# Learning binder design on a tRNA-intron lyase, one edit at a time

The target is an archaeal tRNA-intron lyase, and the sequence shown may be only one domain of it.

Target sequence: MEETDTSLAAKFLEAGMGFGQGGSVLFHPLEAAYLAKIGKTSFESFASAEKFAAAQEKKHRGFGFAFAVYFSIRKTGRLARPYAKEKDYFRVYAPGVGRLEQRPQQLVFLHPGKVPSLRTLEEQVKIAHLARLDLIVACGTEKEIKFYKVSAFNF

Starting binder, a 64-residue minibinder: LDLSEKQLKRIIKALKKSKKPGLTPAPSEDENEYDYVVLVPSKKAQKKMIKYLEKELKELEENQ

Every structure and every effect on binding described here was computed, and none was measured in an experiment.

## Trial 1: L39F/P41F

L39 sat in the binder's second strand and P41 in the loop after it. The starting design had no settled predicted placement on the target, so there were no reliable contacts to list for either residue. The edits put a large aromatic ring at both positions.

Predicted affinity was essentially unchanged, and the parent stayed as it was. The placement was still unsettled, so the contacts offer no explanation.

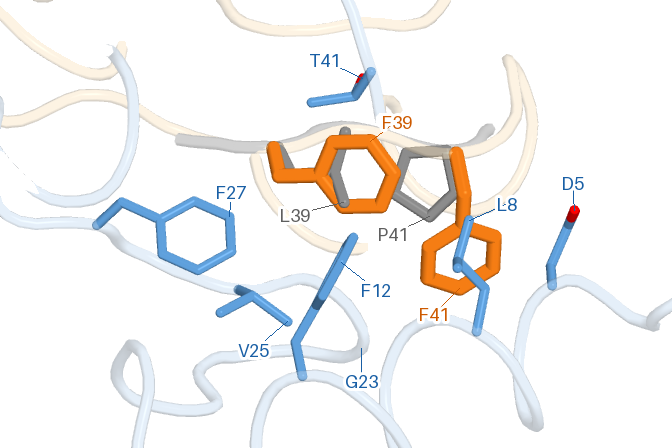
Close-up of L39F/P41F, with the old side chains in gray, the new ones in orange and target residues such as F12, V25 and F27 in blue. Here and below, any dashes link polar atoms that lie close in one sampled model; only those that persist from model to model count as bonds in the text.

## Trial 2: Y36I/K48R

Y36 lay in the second strand and K48 in the second helix. Neither had a contact that could be read with confidence. Y36I swapped an aromatic residue with a hydroxyl for a purely apolar one, while K48R kept the positive charge.

The pair was predicted to improve binding and became the new parent. The model now settled on a placement, with I36 against the target's L26 and R48 against its G22. An apolar side chain plausibly suits L26, but the edits came together and neither can be given the credit.

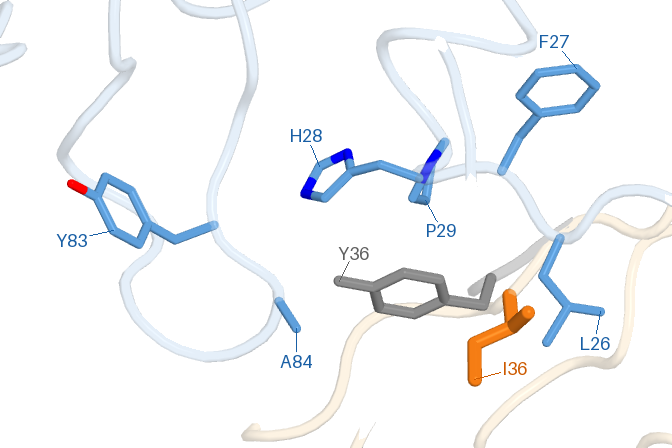
Close-up of Y36I near the target's L26, F27 and H28.

## Trial 3: G22Q/L39F/P41R

With a settled placement, the parent's contacts could be read. The binder's G22 lightly touched the target's T41 and S42. L39 nestled against F12, V25 and F27, and its backbone hydrogen-bonded with S24 and V25. P41 rested on D5 and G23.

Predicted affinity fell, and the edits were dropped. The settled placement disappeared, leaving no new contacts to compare. Phenylalanine is bulkier than leucine and may fit poorly among those apolar residues, though three edits at once leave the cause open.

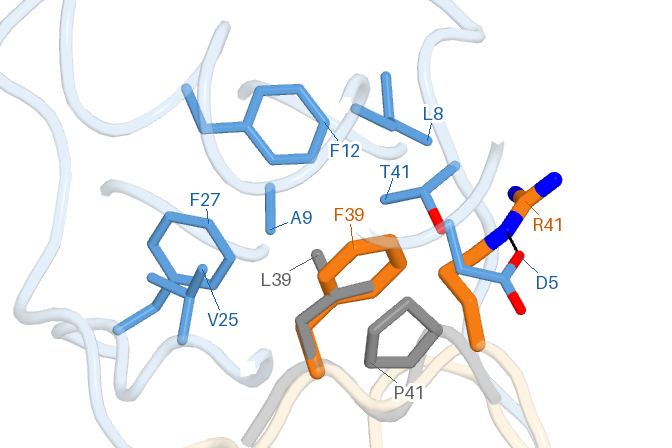
Close-up of L39F/P41R near the target's D5, F12 and F27.

## Trial 4: L23F

L23, in the binder's first strand, reached the target's F27, A32, T41, S42 and F43. Its backbone also paired with the backbones of S42 and E44. This single edit replaced it with a larger, aromatic, still apolar residue.

The variant scored below the parent, which was kept. The predicted placement was lost as well. Phenylalanine should be at home in apolar surroundings, so the parent's contacts do not explain the loss.

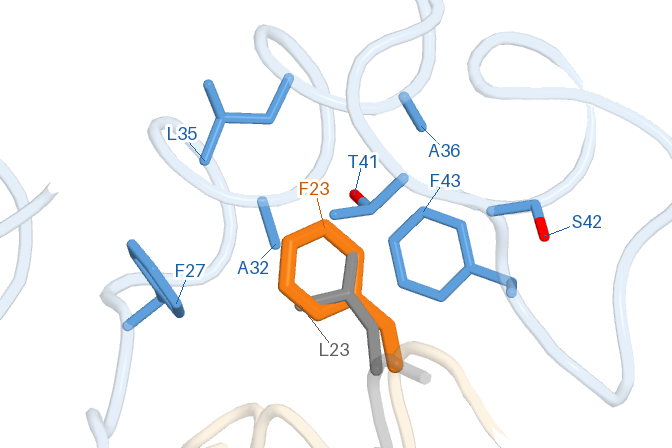
Close-up of L23F near the target's F27, A32 and F43.

## Trial 5: L23R/A45I/R48M

The same strand position was changed again, this time to a charged residue. Two edits in the second helix came with it: A45, which leaned on the target's G23, became isoleucine, and R48, which leaned on G22, became methionine.

The result was a large predicted loss, and the parent was retained. No dependable contacts remained for any of the three. A positive charge beside F27, A32 and F43 is a likely contributor, but the helix edits may have added to the damage.

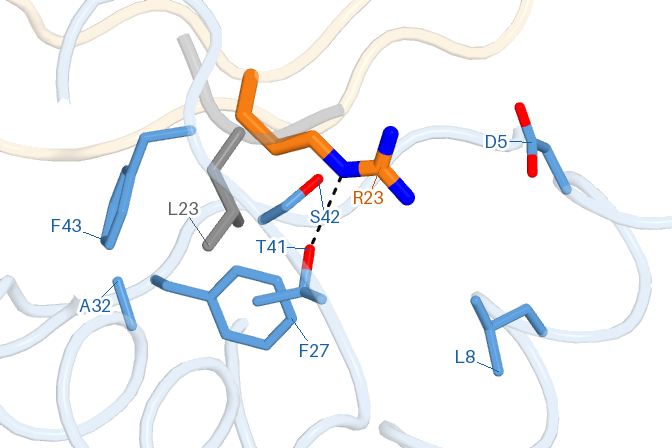
Close-up of L23R near the target's F27, A32 and F43.

## Trial 6: N32D/Y34F/R48E

N32 and Y34 belong to the loop before the second strand. N32 lightly touched the target's K87, while Y34 lay against H28, P29, H60 and K87. R48 still met G22 from the helix.

Predicted affinity held about level, so the edits were not carried forward. D32 kept its light touch on K87, and F34 kept H28, P29 and K87 but lost H60. E48 had no lasting contact, and the binder's K44 and A45 lost theirs with E2 and G23. Phenylalanine keeps tyrosine's ring without the hydroxyl, which may be why most of the contacts at 34 survived.

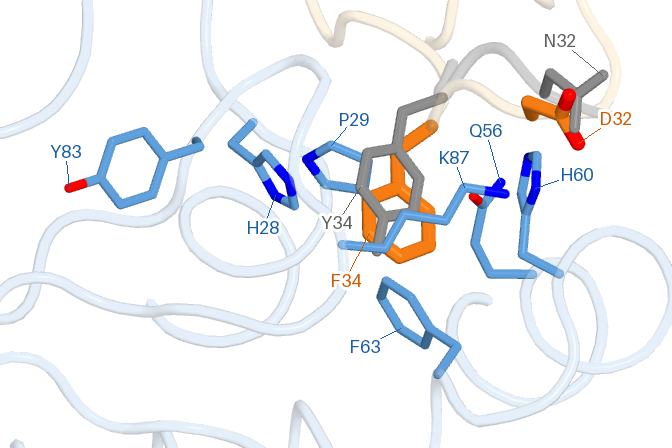
Close-up of Y34F/N32D near the target's H28, P29 and K87.

## Trial 7: E33Q

E33, in the same loop, made a hydrogen bond from its backbone to the target's H60. The edit removed the side chain's negative charge while nearly preserving its size.

Predicted affinity was lower, and the parent stood. The model lost its settled placement. Because the recorded bond came from the backbone, it does not explain why the side chain mattered; the missing charge is the plainest difference.

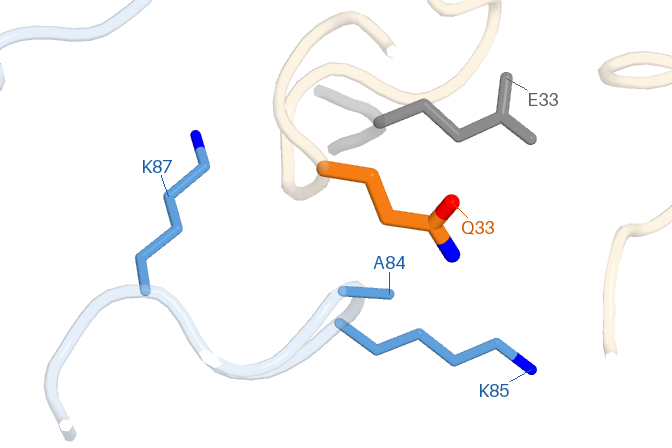
Close-up of E33Q near the target's A84, K85 and K87.

## Trial 8: T24N/P25Q/L39T

Three strand residues changed. T24 hydrogen-bonded to the target's E44, and P25 sat among F43, F46 and F52. L39 held its place by F12, V25 and F27, with backbone bonds to S24 and V25.

The combination was predicted to impair binding and was set aside. No reliable contacts remained. Q25 and T39 both put more polar side chains into apolar surroundings, a reasonable suspect, but the trial cannot separate them from T24N.

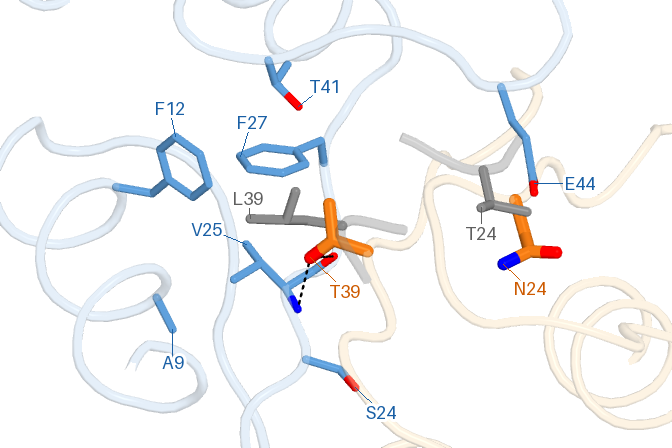
Close-up of L39T/T24N near the target's F12, F27 and E44.

## Trial 9: S28N/E33D

S28 and E33 are loop residues whose backbones hydrogen-bonded to the target's K59 and H60, respectively. E33D shortened the side chain but kept its negative charge.

The variant scored level with the parent, which was not replaced. N28 only grazed K59, without the hydrogen bond. D33 kept its backbone bond to H60 and also lay against K85, where opposite charges probably help. Elsewhere, the binder's S42 and A45 lost their contacts with D5 and G23.

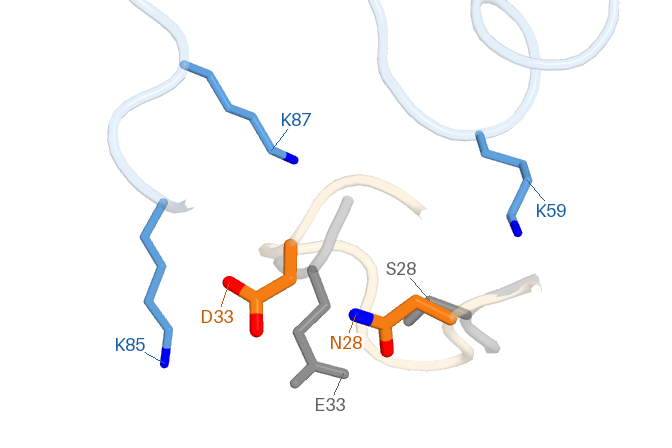
Close-up of E33D/S28N near the target's K59, K85 and K87.

## Trial 10: Y34W/L39V

Y34 touched the target's H28, P29, H60 and K87, while L39 filled its spot by F12, V25 and F27. One edit enlarged an aromatic side chain, and the other trimmed an apolar one.

Predicted affinity dropped sharply, and the parent continued. Neither new residue had a readable contact. Tryptophan may be too large for its site or valine too small for its own; this pair cannot say which.

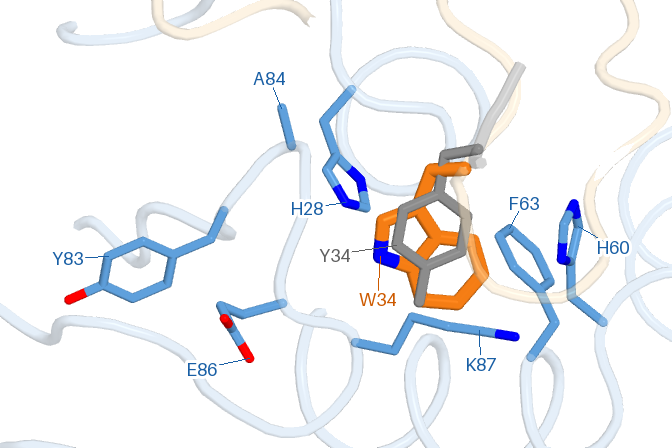
Close-up of Y34W near the target's H28, H60 and K87.

## Trial 11: S18D/P25H/Y34F

S18, in the loop before the first strand, hydrogen-bonded to the target's E44. P25 rested among F43, F46 and F52, and Y34 against H28, P29, H60 and K87.

A predicted loss followed, and the parent was unchanged. The placement was no longer settled. S18D sets a negative charge near the negative E44, so repulsion is one likely factor, with P25H and Y34F as possible partners in the loss.

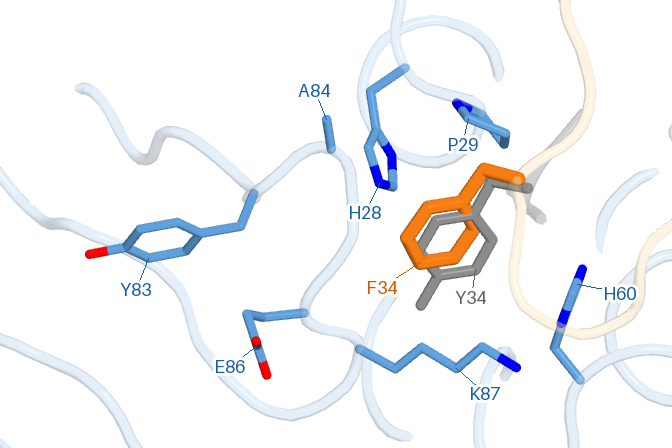
Close-up of Y34F near the target's H28, P29 and K87.

## Trial 12: K20A/P27L

K20 lay along the target's E44, and P27 made slight contact with K59. Both are loop residues. K20A removed a long, positively charged side chain, and P27L exchanged one apolar residue for another.

The pair scored below the parent and was discarded. Both contacts vanished with the settled placement. Losing a positive charge next to E44 plausibly hurt, though P27L may share the blame.

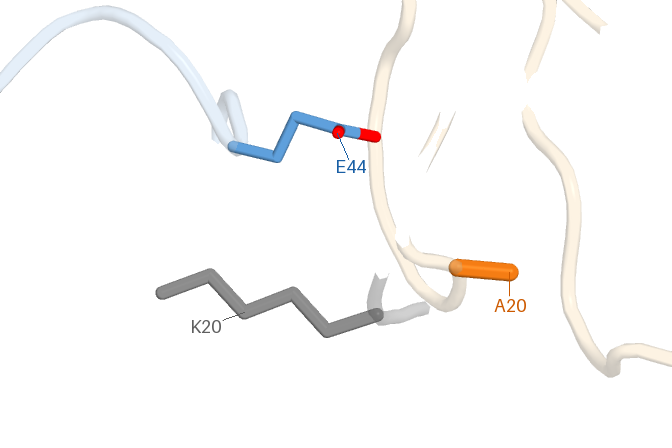
Close-up of K20A near the target's E44.

## Trial 13: L23F/K44R/A45V

L23F returned, now with two helix edits. L23 still touched the target's F27, A32, T41, S42 and F43 and paired with S42 and E44 through its backbone. K44 met E2, and A45 met G23.

Predicted affinity rose, and all three edits entered the parent. F23 kept every one of L23's contacts and added L35, while V45 moved to D5 and R44 had no lasting contact. Extra apolar surface at 23 may have helped, but L23F alone had lowered the prediction, so its partners or the new combination may matter.

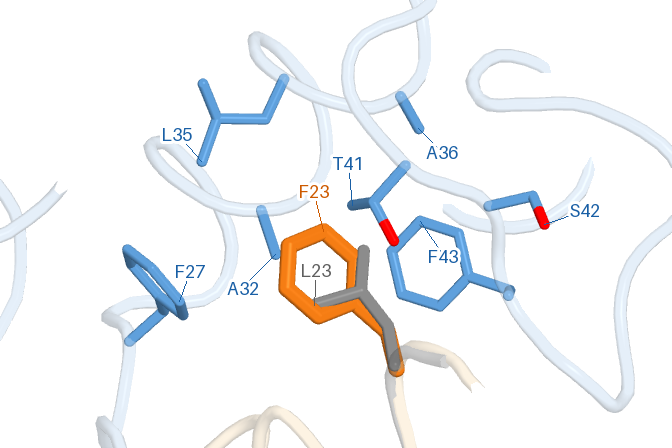
Close-up of L23F near the target's F27, L35 and F43.

## Trial 14: L3Q/E31D/S42R

L3, near the start of the binder, sat against the target's L26. E31 lightly touched H60, and S42 lightly touched E2 and D5.

Predicted affinity went down, and the parent was kept. R42 formed a salt bridge with D5 and a backbone hydrogen bond to it, and D31 grazed H60 and K87. Q3, however, held nothing steadily, and P25 lost F43. Putting a polar side chain opposite L26 may have cost more than the salt bridge returned.

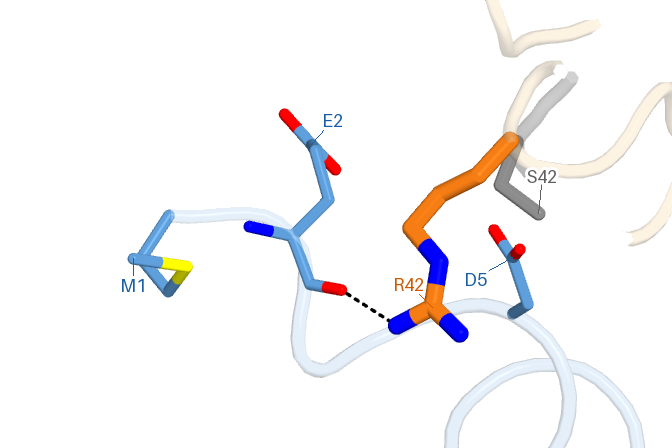
Close-up of S42R near the target's E2 and D5.

## Trial 15: E29K/R44F/R48N

E29, a loop residue, lightly touched the target's K85. R44 and R48, in the second helix, had no lasting contacts in this parent.

The trio was predicted to impair binding and went no further. None of the new residues gained a lasting contact. E31's backbone picked up a hydrogen bond to K87, but E33 lost K85. E29K places positive charge near a positive lysine, which may be part of the reason.

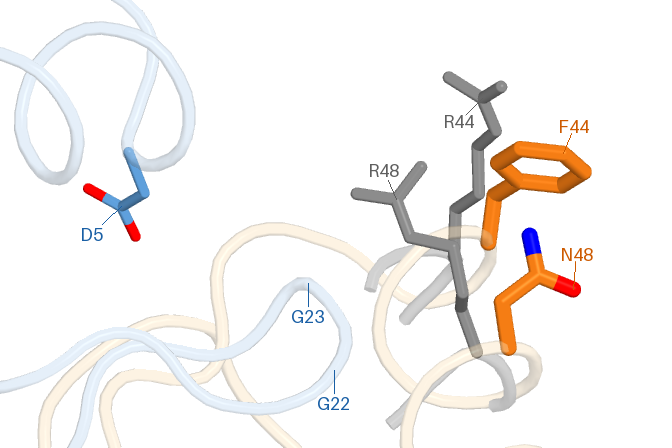
Close-up of R44F/R48N near the target's D5, G22 and G23.

## Trial 16: Y34N/M49T

Y34 now touched the target's H28, P29, H60, F63 and K87. M49, in the second helix, lay against S24. Both edits introduced smaller, polar side chains.

The outcome was a predicted loss, and the parent remained. N34 hydrogen-bonded to H28 and to the backbones of Y83 and A84; T49 bonded to S24 and to G22's backbone. More hydrogen bonds did not bring a better prediction. Without an aromatic ring, position 34 lost P29, H60, F63 and K87, a likely part of the cost.

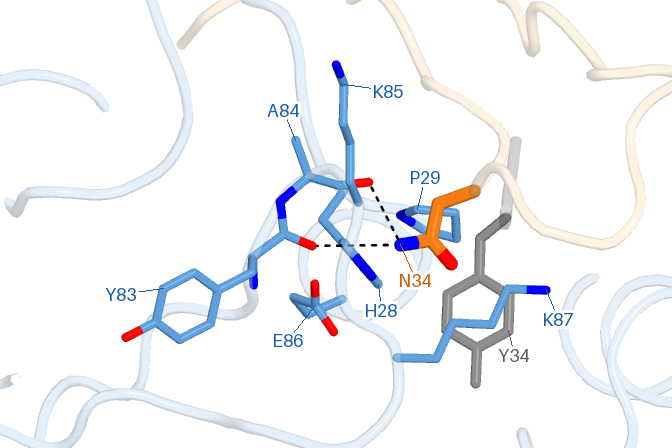
Close-up of Y34N near the target's H28, Y83 and A84.

## Trial 17: L39V

Here L39 changed alone. It sat against the target's L8, F12 and F27, with backbone hydrogen bonds to S24 and V25. Valine is also apolar, but smaller.

Predicted affinity fell by a large margin, and L39 stayed. The settled placement was lost too. With no other edit involved, the likeliest reading is that valine fills this apolar site less well than leucine.

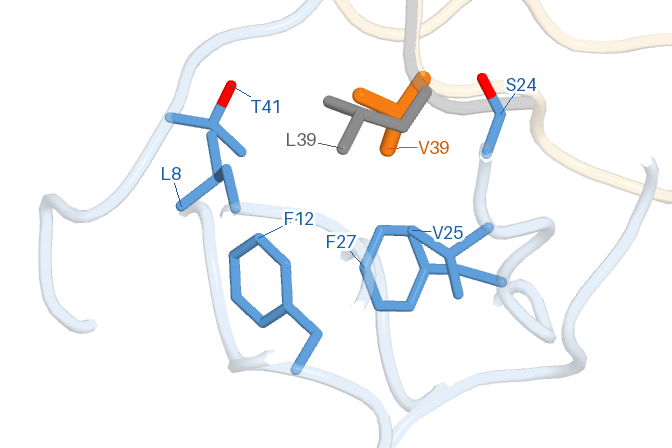
Close-up of L39V near the target's L8, F12 and F27.

## Trial 18: P25V

P25, in the first strand, rested against the target's F43 and F52. Valine kept the position apolar.

This single edit brought a large predicted gain and became part of the parent. V25 touched the same two phenylalanines. Nearby, the backbones of S28 and E31 gained hydrogen bonds to K59 and K87, while those of N32 and E33 lost theirs to K87 and H60, and V37 lost P29. An apolar residue clearly suits this spot, but the contacts do not explain so large a gain.

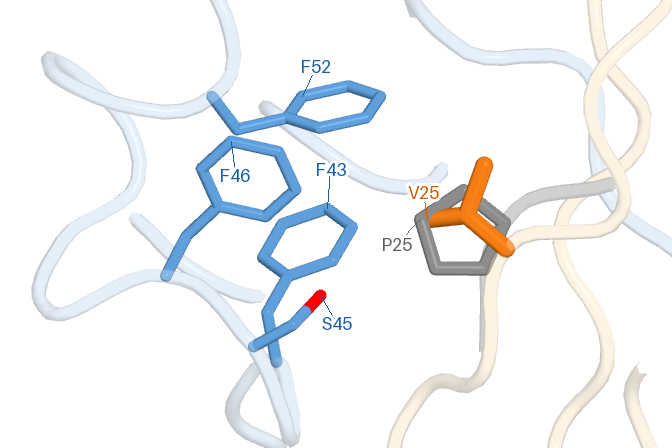
Close-up of P25V near the target's F43 and F52.

## Trial 19: S18H/V38T

S18 hydrogen-bonded to the target's E44, and V38, in the second strand, sat against L26.

The pair scored far below the parent and was rejected. H18 kept the bond to E44 and added contact with it, T38 still met L26, and E33 gained a salt bridge with K85. Against that, T24 lost its bond to E44 and V37 lost F43. Threonine's added polarity beside L26 may have hurt, but the contacts account for little of so large a drop.

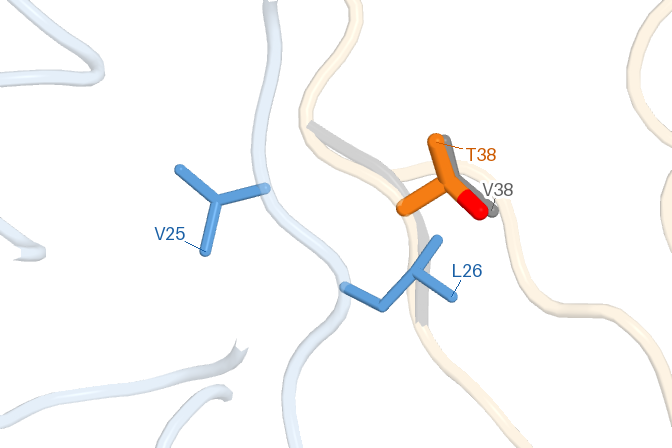
Close-up of V38T near the target's V25 and L26.

## The final design

The best design overall was the parent formed in trial 18. It carries Y36I, K48R, L23F, K44R, A45V and P25V, and its predicted affinity is far higher than the starting design's.

Final binder: LDLSEKQLKRIIKALKKSKKPGFTVAPSEDENEYDIVVLVPSKRVQKRMIKYLEKELKELEENQ

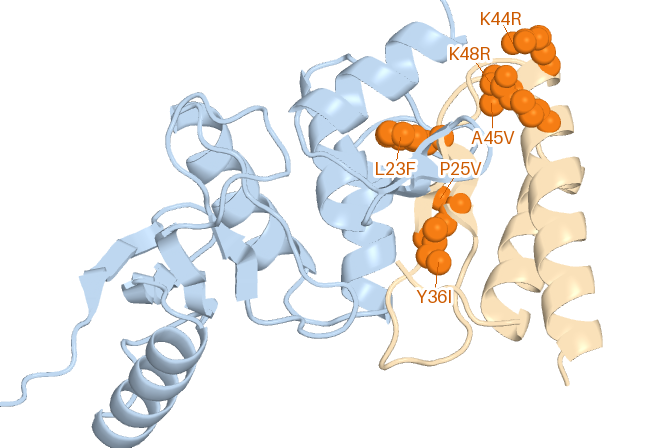
The whole final complex, with the target in pale blue, the binder in pale orange and the side chains that differ from the start as orange spheres.

## What this target wants from a binder

The predictions favor an apolar core carried by the binder's two strands. Position 39 wants leucine: valine alone caused a large predicted loss, and phenylalanine and threonine never helped in combination. Position 25 favors valine against the target's F43 and F52, while glutamine and histidine appeared only in losing combinations. Position 23 also wants an apolar residue. Phenylalanine serves there in the final design, though it failed alone in an earlier parent, so its value seems to depend on context.

Around the target's L26, apolar residues at 3, 36 and 38 look suitable. Polar replacements at 3 and 38 came only in losing combinations, so that lesson is tentative.

Position 34 favors tyrosine, whose ring meets H28, P29, H60, F63 and K87. Phenylalanine gave mixed results, and tryptophan and asparagine appeared only in losing pairs.

Charge matters at the edges. Near E44, keep the hydrogen-bonding S18 and T24 and the positive K20, and be wary of added negative charge. Near K85, negative residues look preferable; at 33, aspartate held level in a pair while uncharged glutamine lost alone. Finally, do not trade apolar contact for a few polar bonds: new hydrogen bonds and a salt bridge appeared in several variants that were still predicted to bind less well.